Shaping a minibinder against holo-[acyl-carrier-protein] synthase

The target is holo-[acyl-carrier-protein] synthase from Actinomycetota, an enzyme that attaches a phosphopantetheine arm to acyl carrier proteins. Its site combines helices bearing charged and nonpolar side chains with a loop rich in proline and threonine.

Target sequence: MTVIRTGTDLADVEDVIRGITSHGERYLARVFTVQERVDTGDDPERLAARFAAKEAVVKLLRPTRTDPVPLADVAVVLDEHGAPSVALAGAAAALAEAIGCGPIAISLSHERGLAVATAVALSER

Starting binder, 70 residues: MSPVAEEAFRKLKAKGVEAEHIRVLLGIVAQHEPEPPKSAEEAIELVKLYAGIYKNQPQYAFAREFLKKV

Here is the predicted structure of the unmutated complex.
């Protein structure tokens, strides 16, 4: 049986700024891929949109407390037209495979210090 | 648990953090960091880092209260 899975997240741009000011490069390296940092130029609003997208995807996958999914395992990638899509690695990819999750579609937006993302996929369970 | 992780555990417990929450956060550090922390201070900094990263995920909602205590 095919089911629809969704995830939604709001990210505060100030939380991203605090992560950077409190932890520096360690925060950036643990949350974002190298390509995401290149694509955003480390701009906090653009980073927050990726953060929200990663969180939305993780909510769609529904990991347990003892099975954490690193946010860097969910990458926002851009096509030649700048449209965002999702690439999964590591724990995120393993979880998606375990539930029979198809391609994950995402949409992002940001305004007034907030970023929002939605994620949708068809899944076997 | 390593001696470094045990010392970090004791320091966080002394700040009033629930033992189970400390174990979860130290587990995340062990799972995600390429090398183990070299001191209890570094372990605690990494726990704070991951608590901040994960505080918006429902299964880690306790991380918000943890960050207030430390």
């Amino acid at each position: 049986m095919t089911v629809i899975r969704t995830g939604t997240d709001l990210a505060d741009v100030e939380d991203v700024i605090r992560g950077i000011t409190s932890h520096g490069e360690r925060y950036l390296a643990r949350v974002f891929t190298v390509q995401e940092r290149v694509d955003t130029g480390d701009d906090p609003e653009r980073l927050a949109a990726r953060f929200a997208a990663k969180e939305a995807v993780v909510k769609l996958l529904r990991p347990t407390r003892t099975d954490p999914v690193p946010l860097a395992d969910v990458a926002v990638v851009l096509d030649e037209h700048g449209a965002p899509s999702v690439a999964l690695a590591g724990a995120a990819a393993a979880l998606a495979e375990a539930i029979g999750c198809g391609p994950i579609a995402i949409s992002l937006s940001h305004e007034r210090g907030l970023a929002v993302a939605t994620a949708v996929a068809l899944s076997e369970r | 648990m390593s001696p470094v992780a045990e010392e970090a555990f004791r320091k966080l417990k002394a700040k009033g953090v629930e033992a189970e929450h400390i174990r979860v956060l130290l587990g995340i550090v062990a799972q995600h960091e390429p090398e183990p922390p070299k001191s209890a201070e570094e372990a605690i900094e990494l726990v704070k880092l991951y608590a901040g990263i994960y505080k918006n995920q429902p299964q880690y909602a306790f991380a918000r209260e943890f960050l207030k205590k430390v």

All structures and binding effects here are computed rather than measured. Each variant is made from the best design so far, the incumbent, and compared with it. Residues belong to the binder unless marked as the target's.

The first variant has lysine in place of Glu45, glutamate in place of Lys48 and glycine in place of Leu49. It is predicted to bind far worse. In the incumbent, Leu49 rests against target His23, Arg26 and Tyr27, while the other two only graze that histidine. The variant has no reliable docked arrangement. Glycine removes a packing side chain and can destabilize a helix, though the charge reversals may contribute.

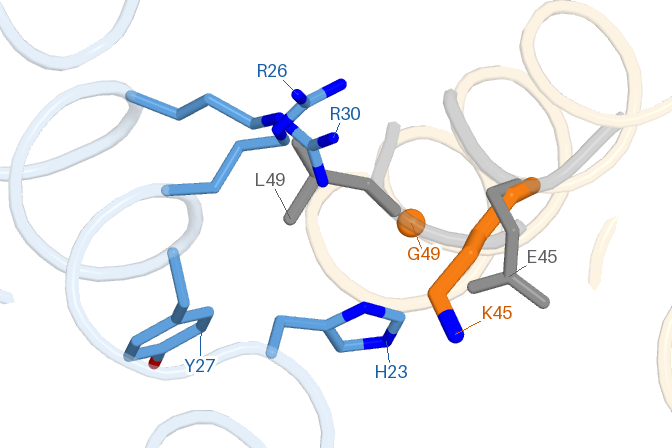
Glycine in place of Leu49 and lysine in place of Glu45 near target His23, Arg26, Tyr27 and Arg30, with old side chains gray, new ones orange and target residues blue. Each close-up shows one of several predicted models, with close polar atoms joined by dashes; the text goes by what most predictions agree on, which may be fewer bonds.

With lysine in place of Leu49 alone, computed binding goes down sharply. Again the binder cannot be placed with confidence. A positive charge probably suits this patch poorly, since it replaces nonpolar packing right beside target Arg26.

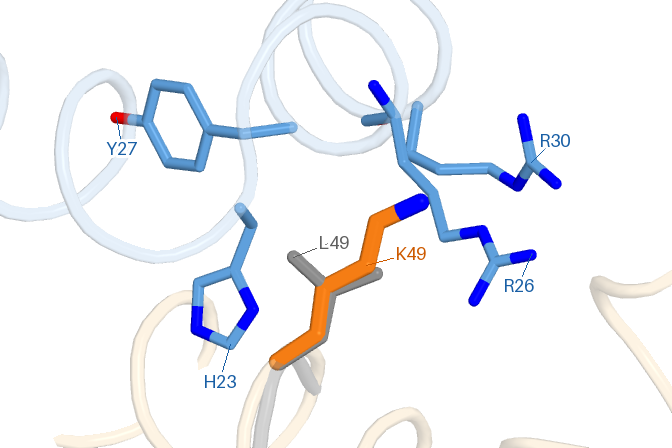
Lysine in place of Leu49, overlaid on the incumbent's pose, near target His23, Arg26, Tyr27 and Arg30.

Next come glutamine in place of Leu46, histidine in place of Tyr54 and glutamate in place of Gln57. The modelled interface improves, and this variant becomes the incumbent. Position 46 loosens against target Arg26, position 54 loses its hydrogen bond to the backbone of target Val69, and Glu57 lies against the like-charged target Glu55. None of that explains a gain, although a new salt bridge elsewhere, from Glu20 to target Arg65, might.

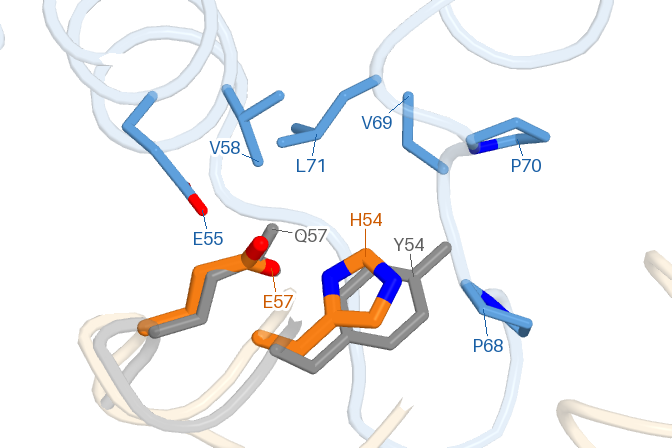
Glutamate in place of Gln57 and histidine in place of Tyr54, near target Glu55, Val58 and Pro68 through Leu71.

Aspartate in place of Glu20, with threonine in place of Lys48, is predicted to weaken binding, so the incumbent stays. The salt bridge to target Arg65 disappears, plausibly because aspartate is one carbon too short. A faint contact from position 48 to target His23 also goes.

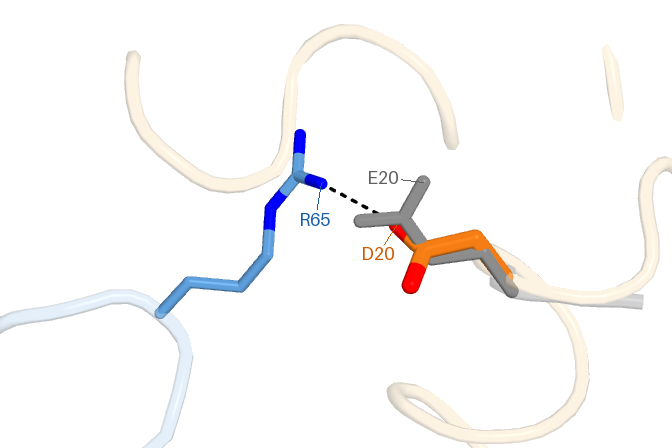
Aspartate in place of Glu20, near target Arg65.

Isoleucine in place of Gln46 and phenylalanine in place of Gly52 are together predicted to strengthen binding, and both are carried forward. Ile46 restores packing against target Arg26. Phe52 spreads over target Asp15, Arg18, Gly19 and Tyr27, where glycine made no lasting contact. Elsewhere, His32 gains a hydrogen bond to the backbone of target Pro68, and Pro34 replaces Tyr50 against target Arg30. Neither substitution can be credited separately.

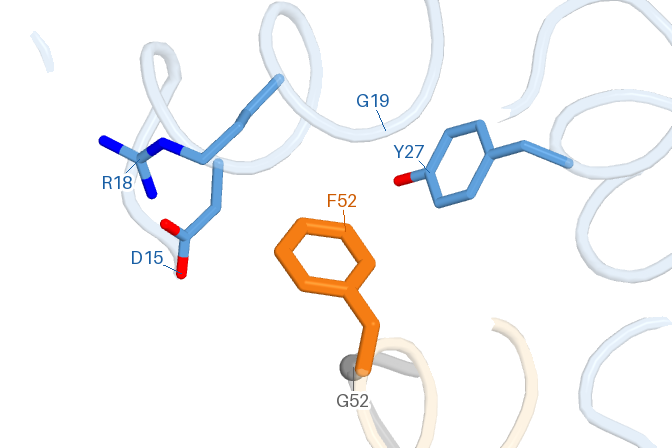
Phenylalanine in place of Gly52, near target Asp15, Arg18, Gly19 and Tyr27.

With leucine in place of Gln59 and isoleucine in place of Phe62, the modelled interface deteriorates severely. Both original residues lie against target Arg65, and Gln59 adds a backbone hydrogen bond to it and touches target Thr64. No dependable complex emerges, suggesting that greasy side chains alone are not enough to cradle this arginine.

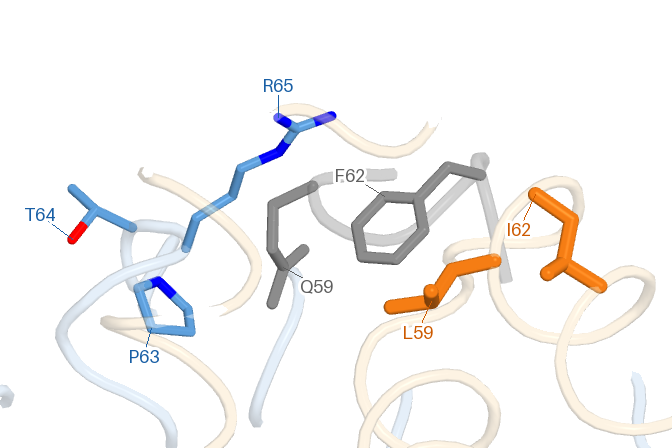
Leucine in place of Gln59 and isoleucine in place of Phe62, overlaid on the incumbent's pose, near target Pro63, Thr64 and Arg65.

A variant with alanine in place of Gln31, methionine in place of Glu57 and leucine in place of Pro58 is predicted to bind worse. Alanine gives up a hydrogen bond to the backbone of target Thr66 and packing on target Pro68. Leu58 leaves target Lys59, and Ile53 slips off target Leu71. Met57 touches target Glu55 and Lys59 without a charge conflict, but any benefit seems outweighed.

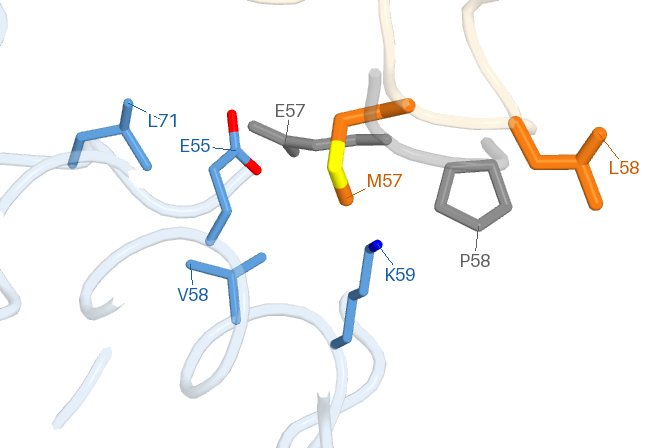
Methionine in place of Glu57 and leucine in place of Pro58, near target Glu55, Val58, Lys59 and Leu71.

Tyrosine in place of Leu49, aspartate in place of Glu57 and histidine in place of Tyr60 send computed binding far down. The binder's placement becomes uncertain. Tyrosine may be too bulky for leucine's seat, but the variant also shortens residue 57 and replaces a ring that packs on target Arg65 and hydrogen-bonds to its backbone.

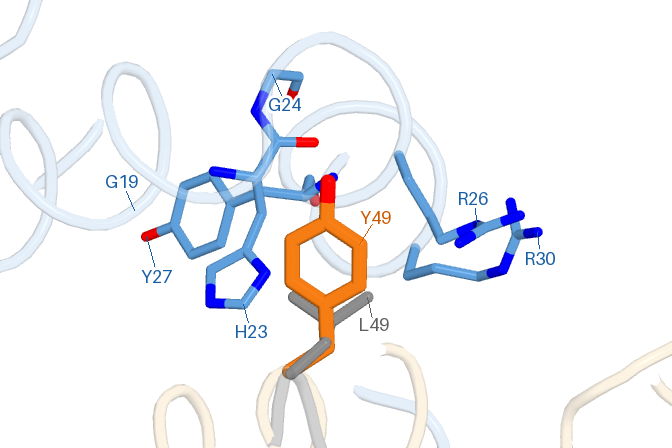
Tyrosine in place of Leu49, overlaid on the incumbent's pose, near target Gly19, His23, Gly24, Arg26, Tyr27 and Arg30.

Leucine in place of His32 is predicted to bind better and joins the incumbent. It keeps the packing on target Pro68 and Pro70 while giving up a hydrogen bond to the Pro68 backbone, and His54 settles against target Leu71. Proline rings offer nonpolar faces, so a good aliphatic fit is probably worth more here than that bond.

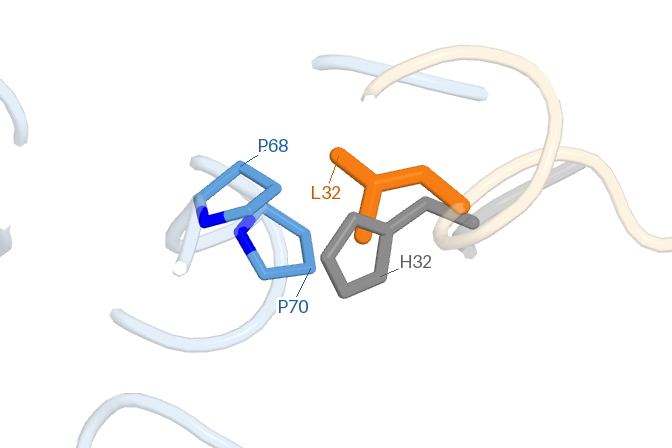
Leucine in place of His32, near target Pro68 and Pro70.

Alanine in place of Phe52 leaves computed binding about the same, and phenylalanine stays. All the ring's steady contacts vanish, so they apparently contribute little. The earlier gain may instead reflect Ile46, or simply the removal of glycine from a helix.

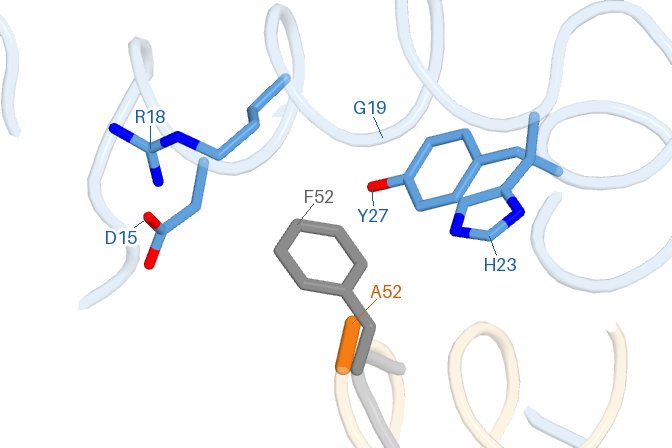
Alanine in place of Phe52, near target Asp15, Arg18, Gly19, His23 and Tyr27.

With leucine in place of Ile46, the modelled interface holds roughly level, and isoleucine is retained. Both pack on target Arg26, whose hydrocarbon stem seems to accept either shape. Elsewhere, Glu57 gains contact with target Val58 while Pro34 leaves target Arg30.

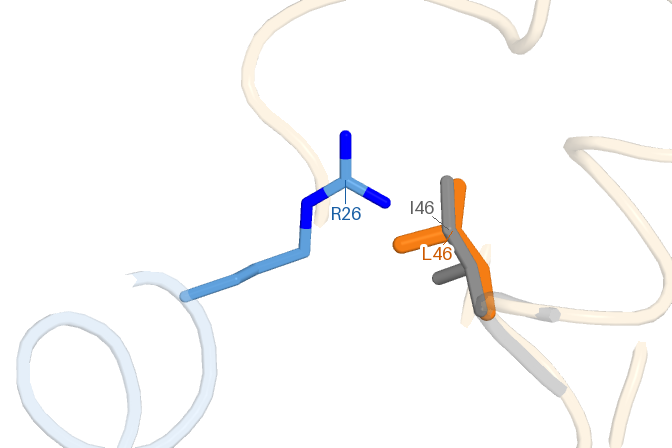
Leucine in place of Ile46, near target Arg26.

Arginine in place of Gln31, alanine in place of Glu33 and leucine in place of Ile53 are predicted to weaken binding greatly. Arg31 keeps glutamine's contacts and adds a salt bridge to target Asp67. However, Ala33 forfeits the bridge to target Arg30, though Tyr50 returns to that arginine. Leu53 still touches target Tyr27 and Val31 but misses Leu71. Either loss could matter.

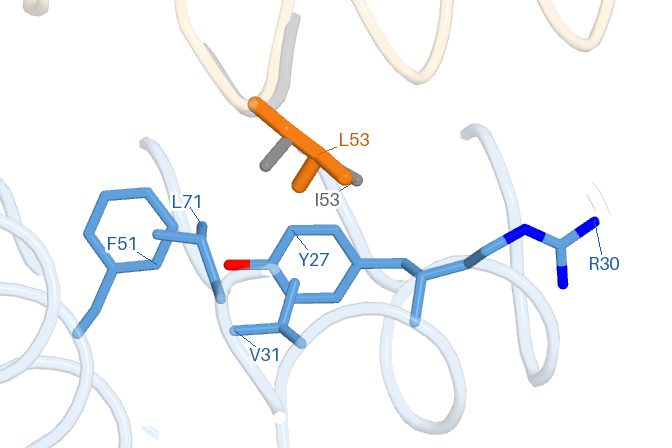
Leucine in place of Ile53, near target Tyr27, Arg30, Val31, Phe51 and Leu71.

The next variant has glutamate in place of Val24, glutamine in place of Glu57 and tryptophan in place of Phe62. It is predicted to bind much worse. Glu24 adds a salt bridge to target Arg65, but Trp62 only brushes that arginine, and Gln57 sits loosely by target Glu55. Contacts with target Thr64, Thr66 and Leu71 are also lost, suggesting a disturbed fit along the loop that one ion pair cannot repay.

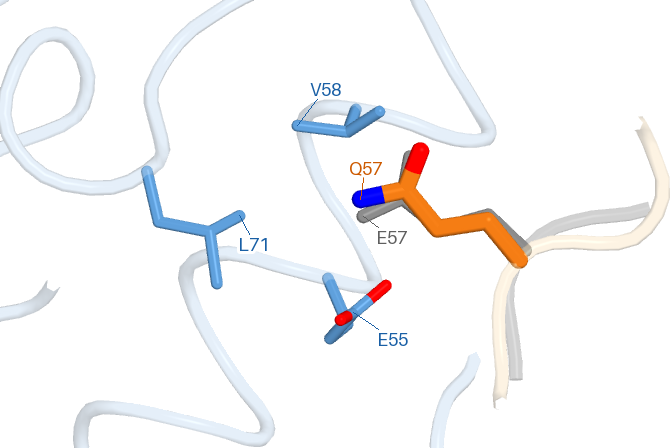
Glutamine in place of Glu57, near target Glu55, Val58 and Leu71.

With leucine in place of Glu20 and arginine in place of Gln59, computed binding goes down. Leucine cannot form the salt bridge to target Arg65. Arg59 keeps the backbone hydrogen bond but shifts its packing to target Pro63, and Phe62 loses hold of target Arg65. Removing an acid and adding a base probably makes that arginine less welcome.

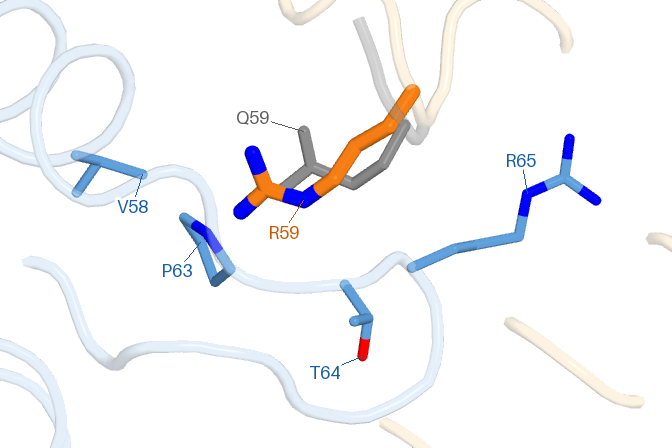
Arginine in place of Gln59, near target Val58, Pro63, Thr64 and Arg65.

Tyrosine in place of Phe9 and tyrosine in place of His54 make little predicted difference, and neither is kept. Position 9 stays clear of the target. Tyr54 trades packing on target Leu71 for contact with target Pro68 and a hydrogen bond to the backbone of target Val69, apparently an even exchange.

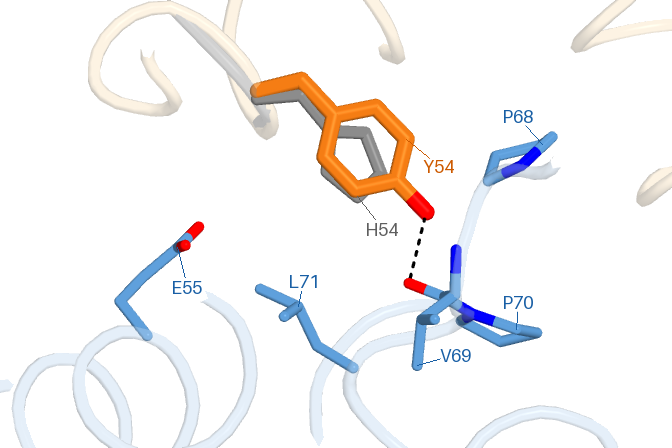
Tyrosine in place of His54, near target Glu55 and Pro68 through Leu71.

The modelled interface deteriorates with phenylalanine in place of Leu32, tyrosine in place of Glu45 and phenylalanine in place of Lys55. Phe32 extends its packing to target Val69, and Tyr45 hydrogen-bonds to target His23. But Phe55 surrenders the salt bridge to target Asp15, while Glu42 loses its bridge to target Arg26 and Ile46 its packing there. The added aromatic contact seems not to compensate.

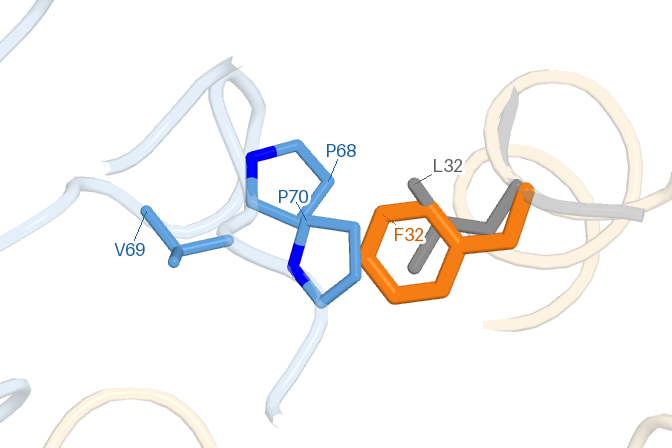
Phenylalanine in place of Leu32, near target Pro68, Val69 and Pro70.

Asparagine in place of Glu57 is predicted to weaken binding. It removes the like-charge pairing with target Glu55 but scarcely reaches that residue. Despite a few new contacts elsewhere, Ile53 and His54 leave target Leu71, and Ile28 leaves target Pro68. Glutamate may help seat the surrounding residues, though length alone is not established as the reason, since variants with methionine or glutamine also lose ground.

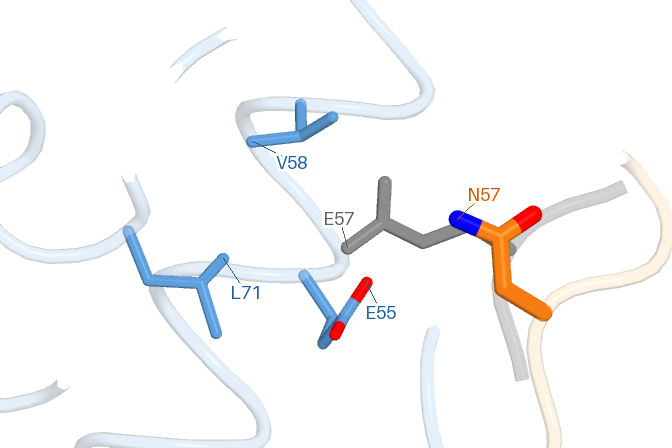
Asparagine in place of Glu57, near target Glu55, Val58 and Leu71.

The best design overall differs from the start by Leu32, Ile46, Phe52, His54 and Glu57. It is predicted to bind far better, with a confidently modelled interface.

Final binder: MSPVAEEAFRKLKAKGVEAEHIRVLLGIVAQLEPEPPKSAEEAIEIVKLYAFIHKNEPQYAFAREFLKKV

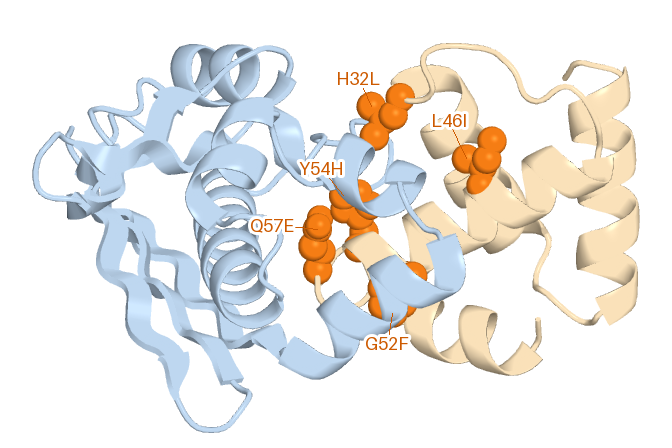
The final complex, with the target pale blue, the binder pale orange and side chains that differ from the start as orange spheres.

Against this target, the predictions favor aliphatic packing: Leu49 on target His23, Arg26 and Tyr27, Leu32 on target Pro68 and Pro70, and isoleucine or leucine at 46. They also favor keeping Glu57 despite its acidic neighbor. Position 52 accepts alanine or phenylalanine, and 54 histidine or tyrosine.

Less directly, from combined substitutions, they favor keeping Ile53 against target Leu71, Gln31 on the target's loop, and Gln59, Tyr60 and Phe62 around target Arg65. The same holds for the salt bridges from Glu20, Glu33, Glu42 and Lys55 to target Arg65, Arg30, Arg26 and Asp15, respectively. They disfavor lysine at 49, asparagine at 57, and adding bulk or ion pairs at the expense of this existing fit.